Shaping a nanobody against a MazG domain

A lone tryptophan lay amid the helices of the binding site, with nonpolar side chains beside it and charged ones around the rim. It belonged to the target, the putative catalytic core domain of a MazG NTP pyrophosphohydrolase from Clostridium bornimense. All structures here were modeled, and the effects on binding are estimates untested by experiment.

Target sequence: MDNKELVEVVDKAIEYCDKLEKAISNGAELFRSDKIADGSKLLLEILDAIQWVIDVAAGTKDLQTSKVDIEDVNEKLKLAIEAFENSDYNLLGDVLEYEVLEGTSNIKTSLQTVKKNK

Starting nanobody: QVQLQESGGGLVQPGGSLRLSCAASGLTVSSYNMGWFRQAPGKEREFVAMIFRSSLFTDYADSVKGRFTISRDNGKNTVYLQMDSLKPEDTAVYYCAAGENTYSATTNPSYYSSWGQGTQVTVSS

Backbone model:
């Protein structure tokens, strides 16, 4: 992928981060409200979507002036997956709202620093 | 063997509606980025719409925003394109495509590995 194409993908990823943040907040609400079936369906969509924006951030890291910490984001996702596997849905709601949402916001911030001249 | 089969094309008057279907076999539509592209005579194949593997993300060409809607029915392993307020410039062969869920430019046809045979849409008075 050439540099122009990567920048275009970055702009899309920034837009998608906004949608992803809303979905994460909705997921946290669902799990805290004991709506586990709906929350679980949304969580699967979130995990797949967040992986795509993580991949964009990883592939464009050299262009970012404030570089994303991918390992930190992956650790936050691990906390959510562990809470889900343990059926700790109150913890999962907290992890989504305070860890995964922050990780998504950090990805968006780093993508917004991608150099777009040249 | 992957097969994508489009249907639902035809002749329609300006302002009319059509719904295209893309039935898949040999792949699961919920595991791929699914897209619609179109090609008019003498033109390059152009992006129309796509739905990501995650249904949280959809995208549309500017020329069809607000008029076309992509959707997916996982139970029927089928992707749809609802086309409303059709215009003569929408006349083209419409292709369904499947691509891996990579971070590449998903509006670029070169990132889709499986393609249907196409269905003709003609918008004419």
């Amino acid at each position: 992928m050439d540099n122009k194409e990567l920048v275009e993908v970055v702009d899309k990823a920034i837009e998608y981060c906004d949608k992803l943040e809303k979905a994460i907040s909705n997921g946290a609400e669902l799990f805290r409200s004991d709506k586990i079936a709906d929350g679980s369906k949304l969580l699967l969509e979130i995990l797949d979507a967040i992986q795509w924006v993580i991949d964009v951030a990883a592939g464009t890291k050299d262009l970012q002036t404030s570089k994303v910490d991918i390992e930190d984001v992956n650790e936050k996702l691990k906390l959510a997956i562990e809470a889900f596997e343990n059926s700790d849905y109150n913890l999962l709601g907290d992890v989504l709202e305070y860890e995964v949402l922050e990780g998504t916001s950090n990805i968006k911030t780093s993508l917004q620093t991608v150099k777009k001249n040249k | 063997q992957v097969q994508l089969q489009e249907s639902g094309g035809g002749l329609v008057q300006p302002g009319g509606s059509l719904r295209l279907s893309c039935a898949a076999s040999g792949l699961t539509v919920s595991s791929y980025n699914m897209g619609w592209f179109r090609q008019a005579p003498g033109k390059e194949r152009e992006f129309v719409a796509m739905i990501f593997r995650s249904s949280l993300f959809t995208d549309y060409a500017d020329s069809v925003k607000g008029r076309f809607t992509i959707s997916r029915d996982n139970g029927k392993n089928t992707v749809y394109l609802q086309m409303d307020s059709l215009k003569p410039e929408d006349t083209a062969v419409y292709y369904c495509a499947a691509g891996e869920n990579t971070y590449s430019a998903t509006t670029n046809p070169s990132y889709y590995s499986s393609w249907g045979q196409g269905t003709q849409v003609t918008v004419s008075s």

Numbering is sequential along each chain, without an antibody scheme. The nanobody met the target through its CDR2 and CDR3 loops. Each round made substitutions in the reference, the best design so far, and was judged against it.

Round 1 made A105G in CDR3, where the alanine had rested against target E5. Predicted binding was weaker. Glycine kept no steady contact, suggesting that even a methyl group was useful here, although added loop flexibility may also have mattered.

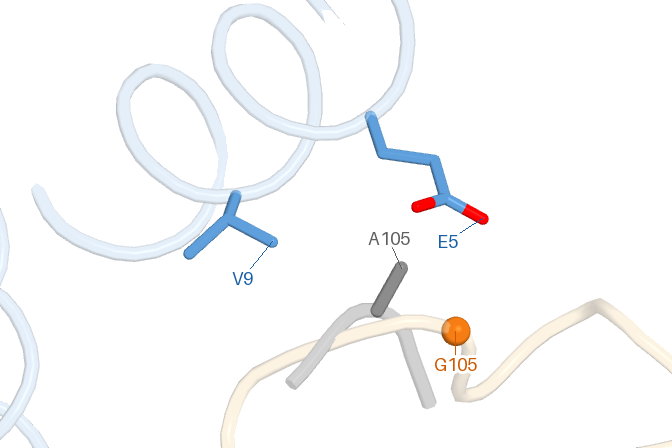
Binder A105G beside target E5 and V9, with the old side chain gray, the new one orange and target residues blue. Only one of the repeated predictions is pictured each time, with dashes for its possible hydrogen bonds; the description keeps to bonds found in a majority of the models.

Round 2 tried R53K in CDR2, whose arginine lay against target D48 and formed a salt bridge with it. Predicted binding was essentially unchanged, and arginine stayed. Lysine preserved both interactions, though binder S54 lost a backbone hydrogen bond to D48. Either positive side chain apparently served.

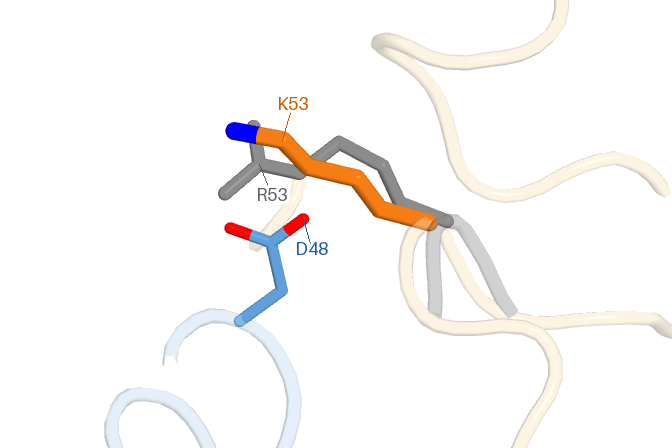
Binder R53K beside target D48.

Round 3 combined L56F+N108I. The leucine had nestled among target A23, E45, I46 and A49, while the asparagine hydrogen-bonded to target E5. The pair was predicted to impair binding severely, and no reliable bound arrangement emerged. An aromatic ring may have been too bulky for the leucine's niche, but neither substitution was tested alone.

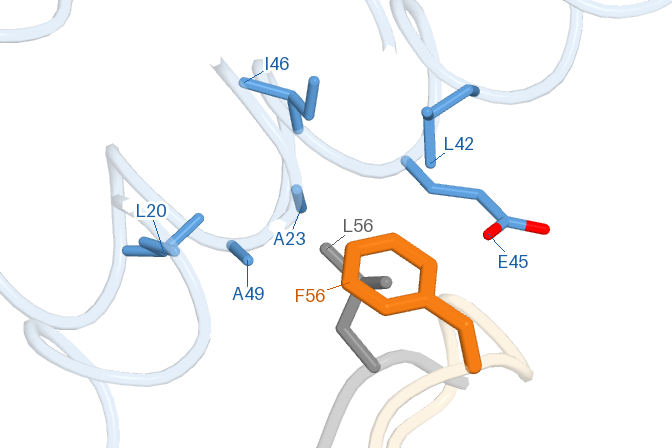
Binder L56F among target L20, A23, L42, E45, I46 and A49.

In round 4, Y103M+N108A replaced a tyrosine touching target M1, W52, D55 and V56, along with the asparagine bonded to E5. Predicted binding held about level, leaving the reference in place. Methionine reached only D55 and V56, and alanine had no steady partner. New hydrogen bonds to target E5, from binder S104 and the A105 backbone, may have offset those losses.

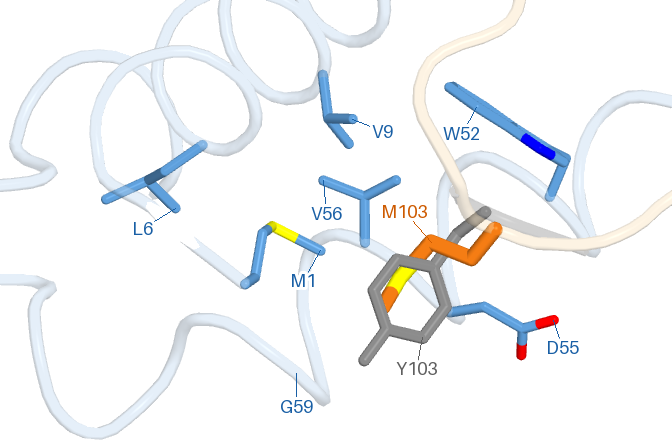
Binder Y103M near target M1, V9, W52, D55 and V56.

Round 5 introduced S54V+S55E. Binder S54 had sat against target D48 and A49 and hydrogen-bonded to E45 and D48, while the backbone of binder S55 bonded to E45. The variant was predicted to bind far more weakly and could not be placed with confidence. Valine lacks a hydroxyl, and glutamate would bring negative charge toward an acidic patch, so either could have been responsible.

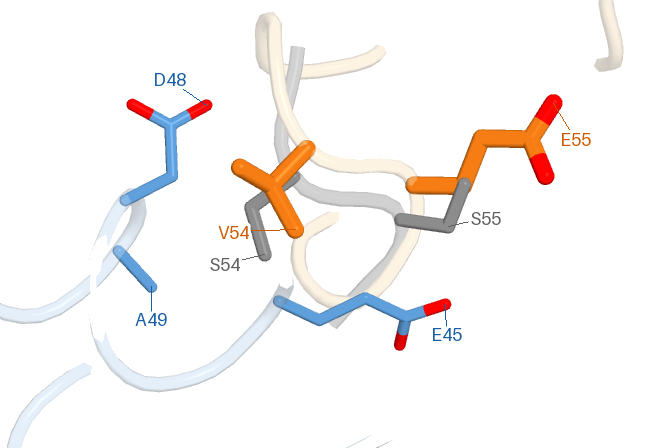
Binder S54V+S55E beside target E45, D48 and A49.

Round 6 exchanged two CDR2 phenylalanines through F52L+F57L. Both had touched target Y16 and W52, and F57 also reached A49 and V53. The change was predicted to improve binding, and this design became the reference. Binder L52 kept contact with W52, and L57 with Y16, A49 and W52. The backbone of binder T58 gained a hydrogen bond to Y16, although R53 and S54 lost some contacts. Smaller nonpolar side chains perhaps let the loop settle better against the target's aromatic rings.

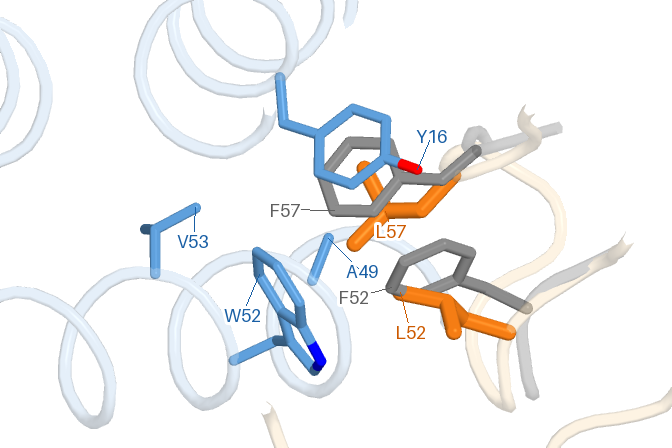
Binder F52L+F57L with target Y16, A49, W52 and V53.

Round 7 made D59G, removing an aspartate that lay against target K12 in a salt bridge. Predicted binding was much weaker. Glycine only grazed target K12 and Y16, which pointed to the charge pair as an important anchor.

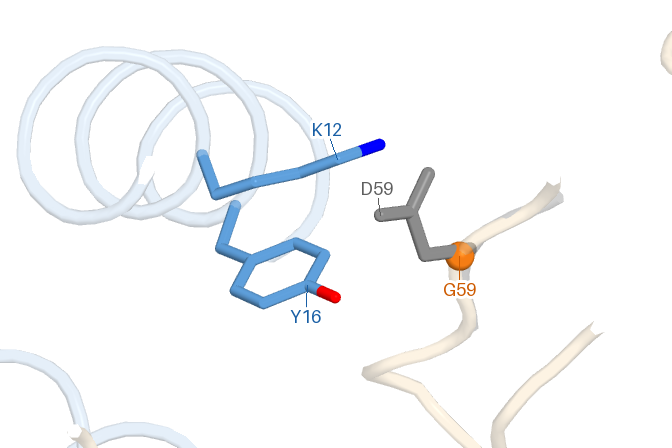
Binder D59G near target K12 and Y16.

Round 8 tested N108L, at an asparagine that now merely brushed target E5. The substitution was predicted to diminish binding. Leucine packed against E5, and binder R53 and S54 regained contacts, but L57 lost target W52 and T58 lost its bond to target Y16. A nonpolar group was probably a poor partner for the glutamate and may have shifted the fit elsewhere.

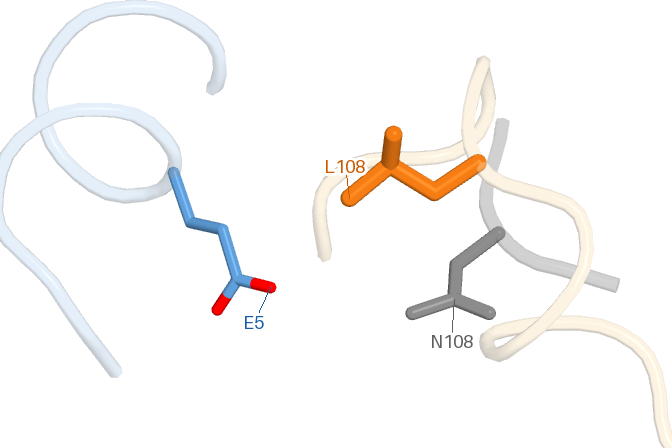
Binder N108L beside target E5.

In round 9, R53L+D59I replaced the residues that formed salt bridges with target D48 and K12. Predicted binding was far weaker, with no dependable model of the complex. Nonpolar side chains could maintain neither charge pair. The result agreed with round 7 but left the separate cost of R53L unknown.

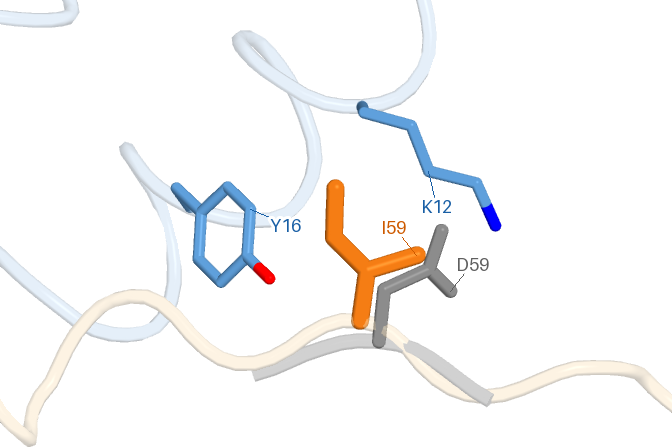
Binder D59I near target K12 and Y16.

Round 10 brought S54A+N108Q. The serine had hydrogen-bonded to the backbone of target E45 and touched D48 and A49, while the asparagine skimmed E5. Together they were predicted to impair binding greatly. Alanine retained the packing without the hydrogen bond, and glutamine scarcely reached target E8. Binder L56 also lost target E45 and I46, and T58 its bond to Y16. The serine hydroxyl may have held CDR2 in position, though N108Q could have shared the blame.

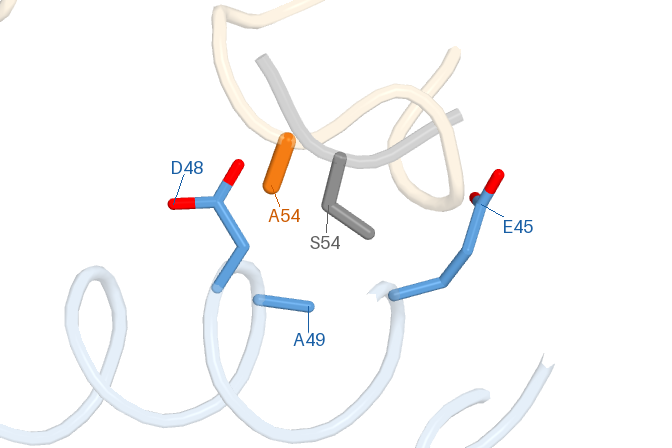
Binder S54A beside target E45, D48 and A49.

Round 11 returned to the alanine against target E5 with A105P. This variant was predicted to bind more tightly and became the reference. Proline touched target M1 and V9 as well as E5, while binder S55 gained a hydrogen bond to E45 and T58 lost its bond to Y16. Glycine, alanine and proline thus formed a series in which more nonpolar surface and a stiffer backbone seemed to help.

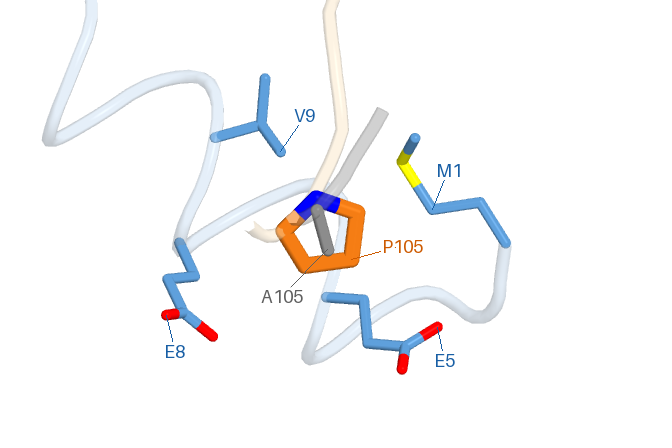
Binder A105P with target M1, E5, E8 and V9.

Round 12 made S54Y+Y111K. The serine still bonded to the target E45 backbone beside D48 and A49, and the tyrosine hydrogen-bonded to target E5. Predicted binding fell steeply, and the nanobody's placement became uncertain. A large ring probably could not fit at position 54, although the loss of binder Y111 may have contributed.

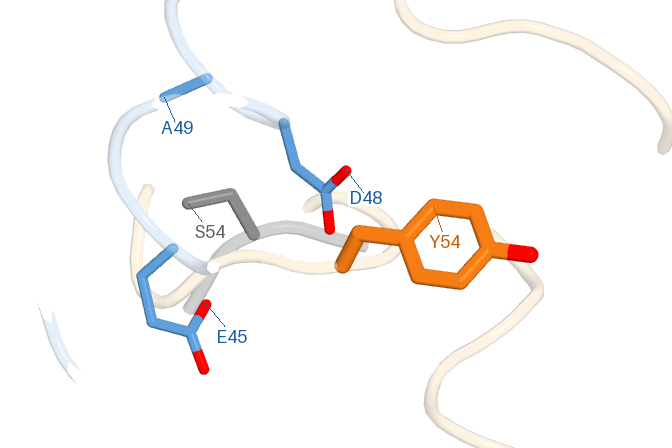
Binder S54Y, laid onto the earlier design's pose, beside target E45, D48 and A49.

Round 13 tried L52N+Y103D. In the reference, the leucine touched target Y16 and W52, and the tyrosine spanned M1, V9, W52, D55 and V56. The pair was predicted to diminish binding sharply, and no trustworthy complex resulted. Both substitutions put polar groups on a largely nonpolar surface, and target D55 may also have repelled the aspartate.

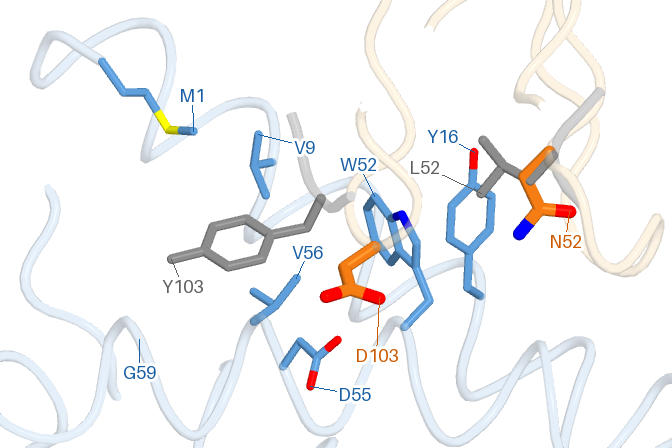
Binder L52N+Y103D, laid onto the earlier design's pose, near target M1, V9, Y16, W52, D55 and V56.

Round 14 moved to CDR1 with S31R+N33L, where neither original residue had a steady target contact. The pair was predicted to boost binding and was carried forward. Neither new side chain engaged the target steadily either. Elsewhere, binder L56 gained contact with A49 and the T58 backbone switched its hydrogen bond from target K19 to Y16. The binder N101 backbone bonded to target W52, while L52 lost Y16. An indirect effect on loop shape was possible, but the contacts did not clearly explain the gain.

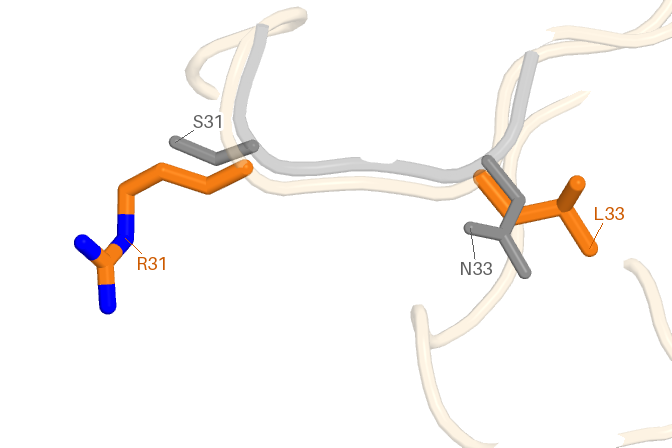
Binder S31R+N33L, with no target residue close enough to be drawn.

Round 15 combined D59N+Y111F, altering the aspartate paired with target K12 and a tyrosine that now only grazed target M1 and E5. The variant was predicted to bind much more weakly and was set aside. Asparagine still touched K12, with a hydrogen bond replacing the salt bridge, while phenylalanine brushed E5 and several CDR3 contacts rearranged. Although Y111F was not tested separately, the lost negative charge best fitted all the variants at position 59.

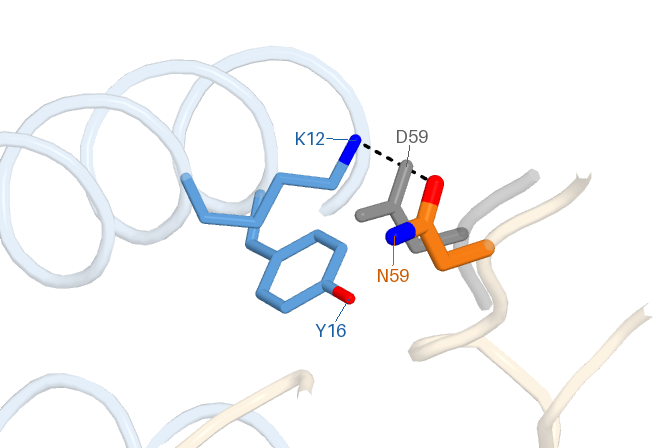
Binder D59N near target K12 and Y16.

The best design came from round 14 and carried S31R+N33L+F52L+F57L+A105P. Its predicted binding was far stronger than that of the starting nanobody, and its interface was modeled with confidence.

Final nanobody: QVQLQESGGGLVQPGGSLRLSCAASGLTVSRYLMGWFRQAPGKEREFVAMILRSSLLTDYADSVKGRFTISRDNGKNTVYLQMDSLKPEDTAVYYCAAGENTYSPTTNPSYYSSWGQGTQVTVSS

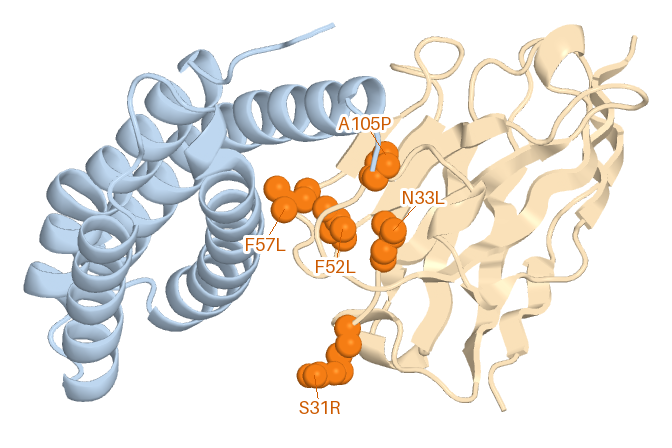
The whole final complex, with the target pale blue, the binder pale orange and side chains that differ from the start as orange spheres.

Overall, the predictions favored a nonpolar center flanked by complementary charges. Leucines at binder positions 52 and 57 together suited the surface around target Y16 and W52, and L56 fitted beside target A23 and I46. Position 103 suited a large, mostly nonpolar residue, and proline at 105 covered target M1, E5 and V9. At the rim, the models favored aspartate at binder 59 for target K12, arginine or lysine at 53 for target D48, and a small hydrogen-bonding serine at 54 for the target E45 backbone. Binder R31 and L33 helped as a pair, apparently indirectly. The predictions argued against removing the charge at 59 or placing glycine at 105 or leucine at 108. On the less certain evidence of paired substitutions, they also disfavored replacing serine at 54, extra bulk at 56, asparagine at 52, and acidic residues at 55 or 103.